Minibinder design against a Strongyloidea SH2 domain-containing protein

The target was an SH2 domain-containing protein from Strongyloidea, and the sequence used may be just one domain of it.

Target sequence: MVNHYASAVTVQVSASKTPPHRRVSLLERIVRSHPIWYLQHLGRPAATHLLKQMEPGNFIVRSSSKPGCMAISVRLPNEHEALTDHYIVQYGARGNVIRLESSPYSFSSLPLLIEHYCLHPEELQICLCLPYAVLACQTTKELQSLALLGQGKCVVEV

Starting binder, 63 residues: MTEEEKSEILFLSVVMLELNIEEKKSFVKSLRKELSPDFFQKMIKVFKENGLLKGLEGVENEQ

Modelled complex:
Amino acid sequence: MVNHYASAVTVQVSASKTPPHRRVSLLERIVRSHPIWYLQHLGRPAATHLLKQMEPGNFIVRSSSKPGCMAISVRLPNEHEALTDHYIVQYGARGNVIRLESSPYSFSSLPLLIEHYCLHPEELQICLCLPYAVLACQTTKELQSLALLGQGKCVVEV
Amino acid sequence: MTEEEKSEILFLSVVMLELNIEEKKSFVKSLRKELSPDFFQKMIKVFKENGLLKGLEGVENEQ
């Protein structure tokens, strides 16, 4: 029998046994993939366009027209009439209280907010989901390499 | 390239990693139509540098 990543029916086994020295936590994946999902120059139409290509649950944190806020755009399941849903992210005056607008849940950082909503849909229509390419990484080094794909640097000649 | 352009190309590169060859061809064709010619060429350069266009010869020249 071929060993598949099908055994990574993953969402229900986040608390299961894994080798401690080879595990990359969900939070580390969120932090290391920050350049992929954190696109502050985008508005809603641009974020929606990019998310068209992604699986449901994928998201972009972007600018909001509401002062002092950001927004999260989320790809919805194909059954929905709308392609994406959009949520306002509010910051507290001290900058250490971050929450979705009108949510009872607050967090001390954006990565912690994202981690919570990856695990618990709460008021969202779907749990947040990192891109499969991020989830497929098995090491911190792979995550770091993935985050550099957009560099396109002209490296010095040899 | 600007930091904004790099970030957008990073996202598009991640999309490319998740597509099979036929889906990549279709995606690049749609991007040629939707993106400015200048940005499209910057993106294609990065895709080539990262090996994302392997097996897709000529796709960047299709209209």

The target's site included a hydrophobic patch formed by I36, L39, L42, L50, M54 and I60, bordered by the polar H41, H49 and Q53. It extended to P131, Y132 and A133 and to the stretch from L146 to K153. The starting binder laid its first helix across this surface, with further contacts from helices 2 and 3.

Nothing was measured in the lab: all structures were computed, and each effect was judged from the modelled interface. Each round mutated the working design, meaning the best binder up to that point, and was compared with it.

Round 1. The F11->R variant was predicted to leave the binder far less able to bind the target. F11, in helix 1, had rested against target I36, L39, L50, M54 and I60, whereas the arginine variant could not be placed reliably on the target. This nonpolar patch probably could not accommodate a buried charge. F11 was kept.

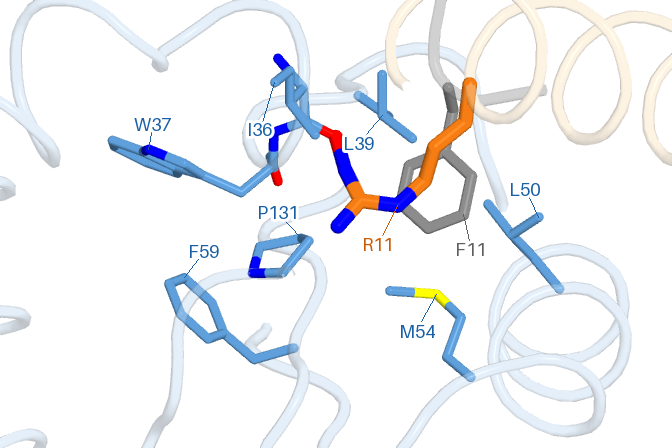
F11->R among target I36, L39, L50 and M54, with the old side chain gray, the new one orange and target residues blue. Here and below, any dashes link polar atoms that lie close in one sampled model; only those that persist from model to model count as bonds in the text.

Round 2. With E8->F + M43->V, predicted binding appeared enhanced. E8, in helix 1, had hydrogen-bonded to target H41 and lain against L42. Phenylalanine gave up that bond but packed against target L42 and L50, while binder L12 lost its contact with L50. Position 43, in helix 3, had no lasting target contact in either form. An aromatic ring between leucines was the likelier source of the gain, though the mutations were not separated. Both entered the working design.

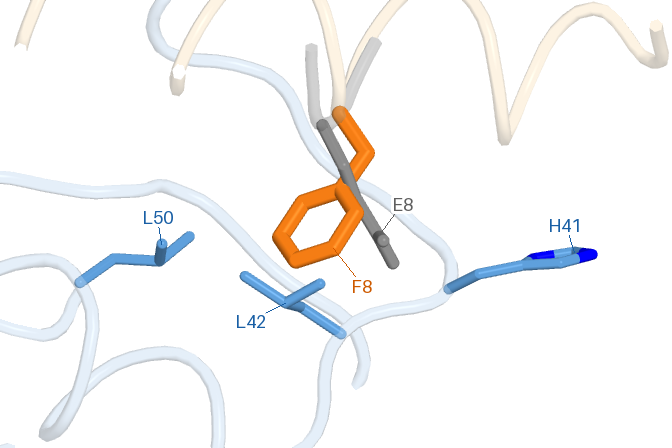
E8->F beside target H41, L42 and L50.

Round 3. Next to the working design, the L10->A variant was predicted to bind better. L10, in helix 1, had touched target P35, I36, A147 and L149, while alanine reached only L149. Binder F11 and L17 also lost contact with target M54 and A133, respectively. However, binder S7 now packed on target P35 and hydrogen-bonded to the backbone of P35 and Y38. The smaller side chain may have let this end of the helix settle closer. A10 was carried forward.

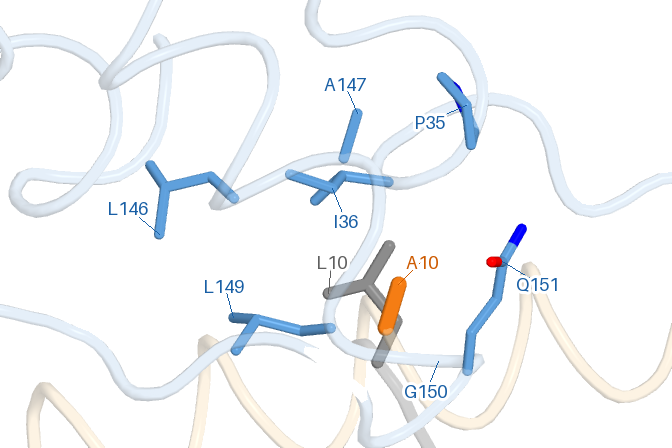
L10->A near target P35, I36, A147 and L149.

Round 4. With E34->D, predicted affinity stayed about the same. E34, in helix 2, had hydrogen-bonded to target H49 and leaned against it, whereas the shorter aspartate only grazed it. That contact seemed to contribute little. The working design was unchanged.

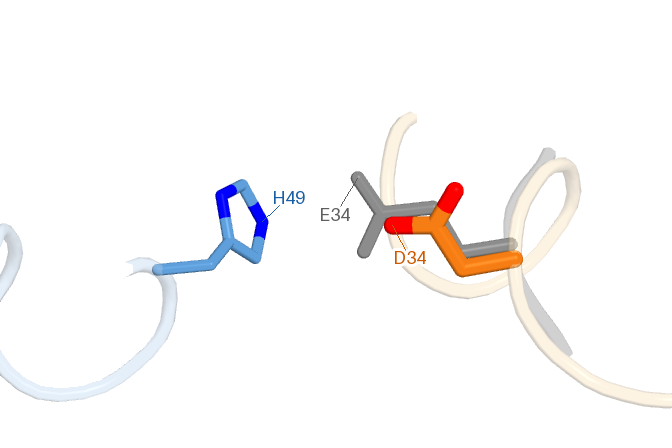
E34->D beside target H49.

Round 5. Once R32->K was introduced, the modelled binder was neither tighter nor weaker. Neither side chain at this helix 2 position held a contact with the target, and the positive charge was conserved. R32 stayed.

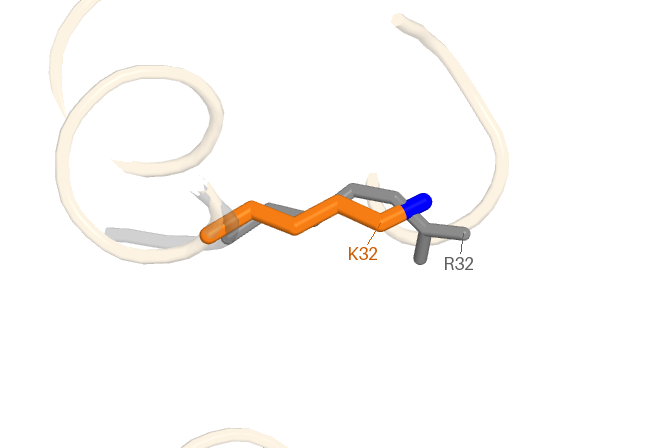
R32->K, with no target residue close enough to be drawn.

Round 6. The F8->V variant was expected to leave the binder less able to bind. In the working design F8 covered target H41, L42 and L50, but valine merely brushed L39. Binder S7 also lost its bond to the target Y38 backbone. Hydrophobicity alone therefore seemed insufficient here, and the ring's reach probably mattered. F8 was retained.

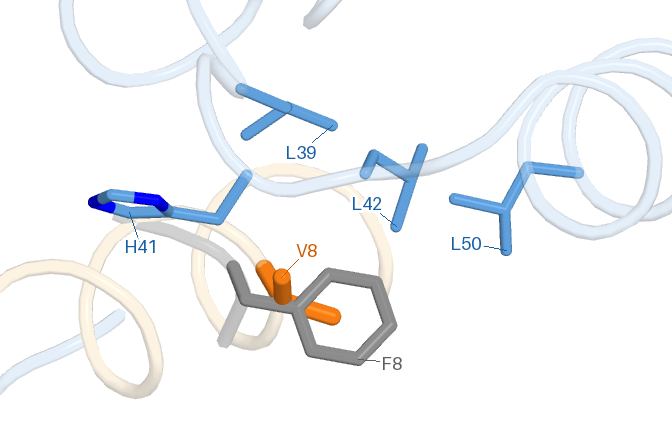
F8->V near target L39, H41, L42 and L50.

Round 7. With S7->G + L19->F + F27->L + E34->Q, predicted binding appeared greatly diminished, and no dependable binding arrangement emerged. Glycine removed the hydroxyl of S7, which had bonded to the target backbone at P35 and Y38, and may also have loosened helix 1. F27, in helix 2, had lain against target L50 and Q53. L19, in the loop after helix 1, had grazed target Q53, and E34 had bonded to target H49. The loss could not be assigned to one mutation, and all four were dropped.

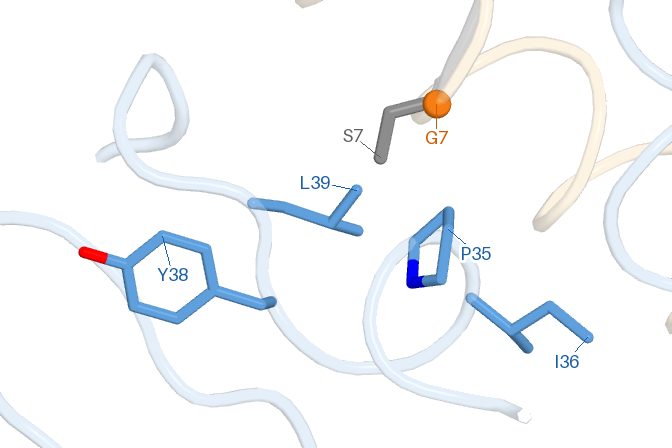
S7->G beside target P35, I36, Y38 and L39.

Round 8. The V15->L variant was predicted to bind about as well as the working design. V15, in helix 1, had touched target Q53 and M54, while leucine touched only M54. Binder F8 gained contact with target L39 and F11 with M54, but binder F27 lost target L50. These small shifts may have cancelled out. V15 stayed.

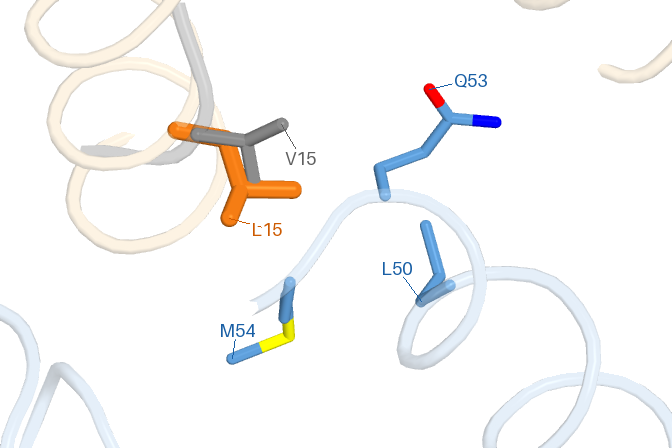
V15->L near target L50, Q53 and M54.

Round 9. With S7->T + S13->G + V15->I + E18->S, all in helix 1, predicted affinity fell sharply. Threonine still packed on target P35 but, despite its hydroxyl, made neither of the serine's backbone bonds. G13 kept only a faint contact with target L149, and I15 held target M54 but not Q53. S18 lost the glutamate's hydrogen bond to the target Y132 backbone. Losing polar anchors at both ends of the helix was a plausible cause, although none was tested alone. The set was discarded.

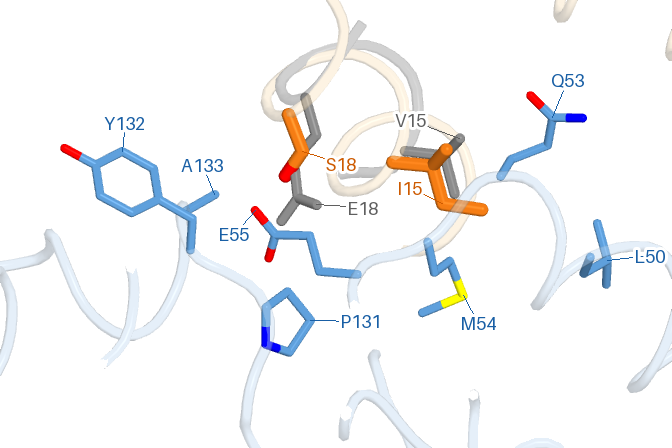
E18->S and V15->I near target Q53, M54, E55, Y132 and A133.

Round 10. Once F8->H + L12->V + L17->I + E18->M were introduced, the binder was predicted to be much weaker, and its position on the target was uncertain. Histidine put a more polar ring where F8 had met target L42 and L50. Methionine could not replace the bond from E18 to the target Y132 backbone. L12 and L17 had only skimmed the target, but their beta-branched replacements are less suited to a helix. Any of these could have contributed, and none was kept.

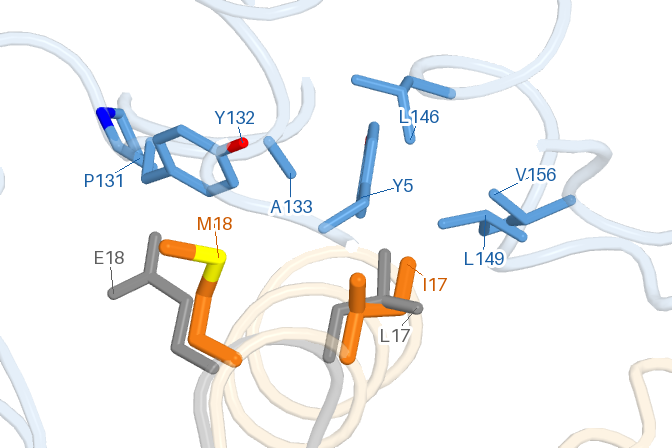
E18->M and L17->I near target P131, Y132, A133, L146 and L149, with the variant laid onto the earlier design's pose.

Round 11. The I9->N + F11->L + E18->K + L19->V variant was predicted to leave the binder far less able to bind. N9, in helix 1, touched target G150 as isoleucine had. L11 stayed in the hydrophobic patch, exchanging target L50 for M54. K18 left the target Y132 backbone for that of Q53 and lay against M54 and E55. V19 had no lasting contact, and binder S7 lost its bond to target Y38. The smaller core side chain and the redirected residue 18 were both possible causes. The working design stood.

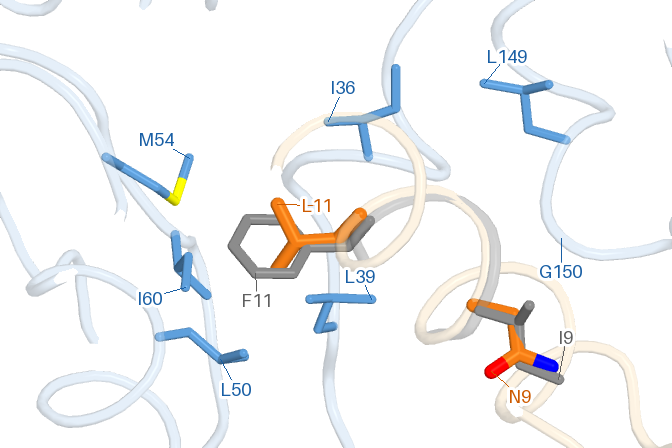
F11->L and I9->N near target I36, L39, L50, M54, I60 and G150.

Round 12. With S7->A + E49->L, modelled binding appeared diminished. Alanine, lacking a hydroxyl, lost the bonds to the target backbone at P35 and Y38 and made only glancing contacts. Binder position 49, in helix 3, touched target G152 with either side chain. Binder N50 gained contact with target G152 and a backbone bond to V156, and binder E18 reached target M54. The missing serine bonds probably outweighed these gains, though the pair was not split. Neither mutation was kept.

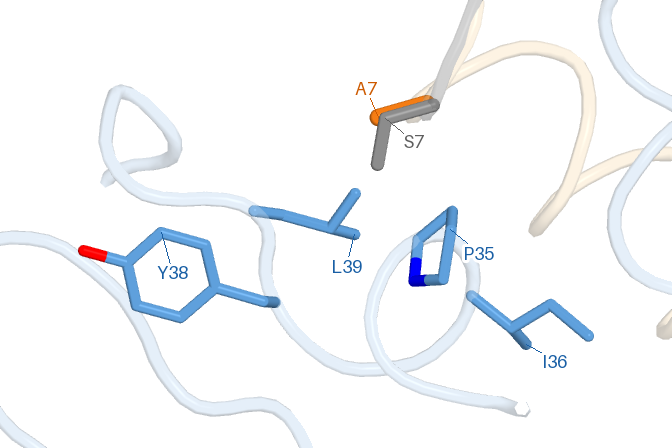
S7->A beside target P35, I36, Y38 and L39.

Round 13. The K6->E variant was predicted to bind as well as the working design. K6, in helix 1, had touched target Q151, and glutamate touched both G150 and Q151. Binder V14 also gained contact with target L146. Charge seemed unimportant beside these neutral residues. K6 stayed.

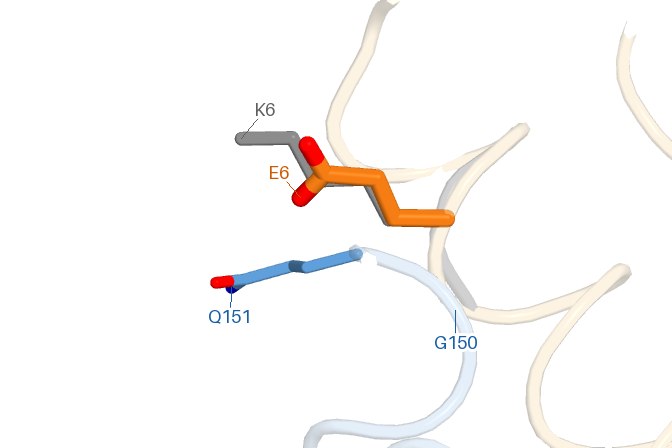
K6->E beside target G150 and Q151.

Round 14. With L19->K + K24->R + K29->R + E34->D, predicted affinity increased. Where L19 had only grazed target Q53, lysine hydrogen-bonded to both its side chain and its backbone. Positions 24 and 29, in helix 2, stayed clear of the target. D34 bonded to target H49, but this mutation had been neutral alone in round 4. Binder F11 and E18 gained contact with target M54 and A133, while binder K6, S7 and V15 lost their links to target Q151, Y38 and Q53, respectively. K19 was the likeliest contributor, since its amine suits the oxygens of Q53. All four were carried forward.

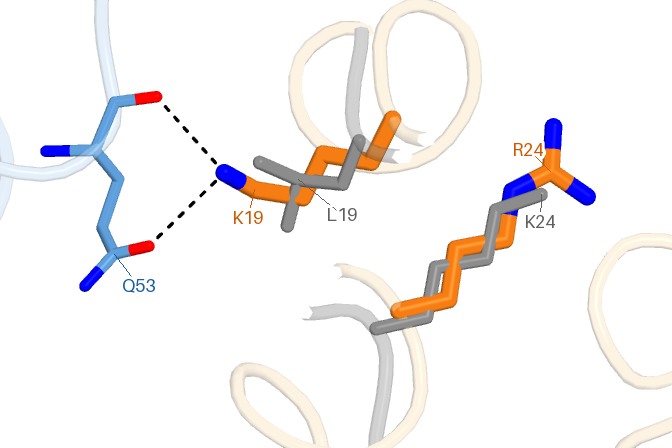
L19->K and K24->R, with target Q53.

Round 15. Once V46->L was introduced, the binder was predicted to be neither tighter nor weaker. V46, in helix 3, had touched target G150, and leucine reached G152 as well. Extra bulk against these glycines apparently added little. V46 stayed.

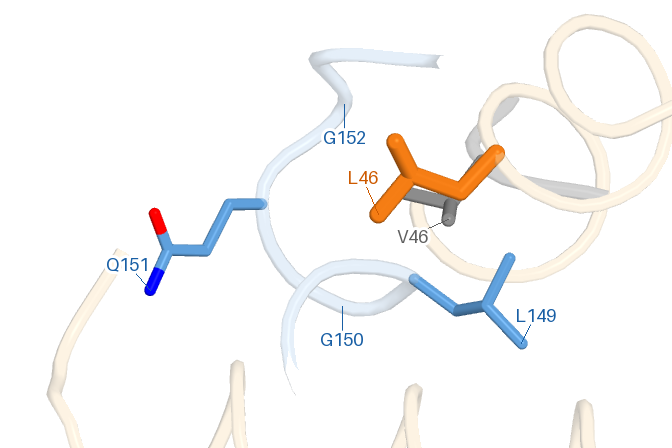
V46->L near target L149, G150, Q151 and G152.

Round 16. The E4->P variant was expected to leave the binder just as able to bind. E4 had hydrogen-bonded to target H41 and packed against it, while proline scarcely reached it. The bond seemed dispensable, and proline is often tolerated near the start of a helix. E4 stayed.

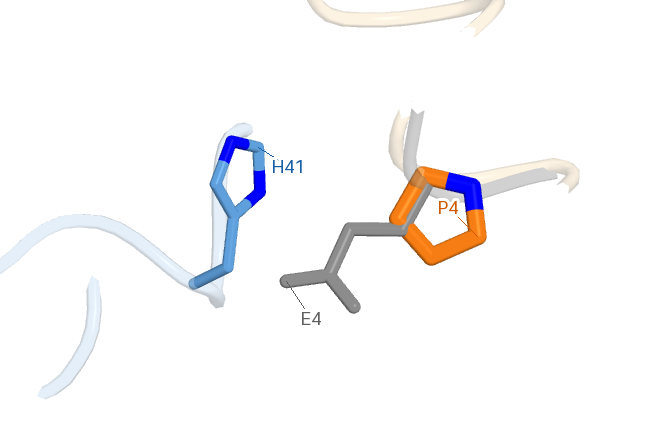
E4->P beside target H41.

Round 17. With K19->L + V43->I, predicted binding appeared diminished. Leucine lost the hydrogen bonds to target Q53, and position 43 again made no lasting contact. Binder K6 and V15 picked up packing contacts, while E18 lost target A133. This supported a role for K19 in round 14, although an indirect effect of I43 was not excluded. Neither mutation was kept.

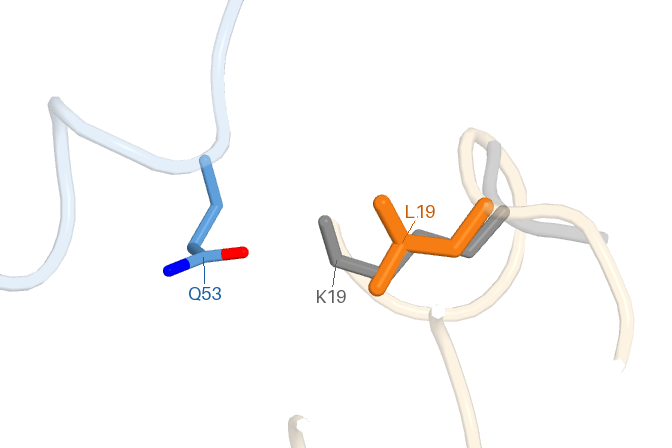
K19->L beside target Q53.

The best design overall came from round 14 and carried E8->F + L10->A + L19->K + K24->R + K29->R + E34->D + M43->V. It was predicted to bind far better than the starting binder, and its interface was modelled with confidence.

Final binder: MTEEEKSFIAFLSVVMLEKNIEERKSFVRSLRKDLSPDFFQKVIKVFKENGLLKGLEGVENEQ

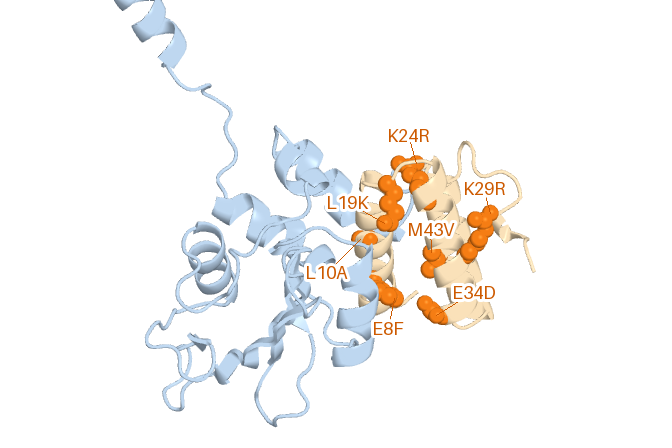
The whole final complex, with the target pale blue, the binder pale orange and side chains that differ from the start as orange spheres.

The predictions favored an interface carried mainly by helix 1. It had phenylalanine at position 11 in the target's patch of I36, L39, L50, M54 and I60, and a second large aromatic at position 8 over target L42 and L50. At position 10, facing target L149, small alanine was preferred to leucine.

Around this core, they favored side chains able to hydrogen-bond to the target's backbone: serine at 7 for P35, glutamate at 18 for Y132 and A133, and lysine at 19 for Q53. The evidence for these three came from combined mutations and was less certain. Binder positions 4, 6, 15, 32, 34 and 46 tolerated the single changes tried, and bonds to target H41 and H49 appeared optional. The predictions argued against a charge at 11, a short side chain at 8, a bulky one at 10 and, more tentatively, giving up the hydrogen bonds from 7, 18 and 19.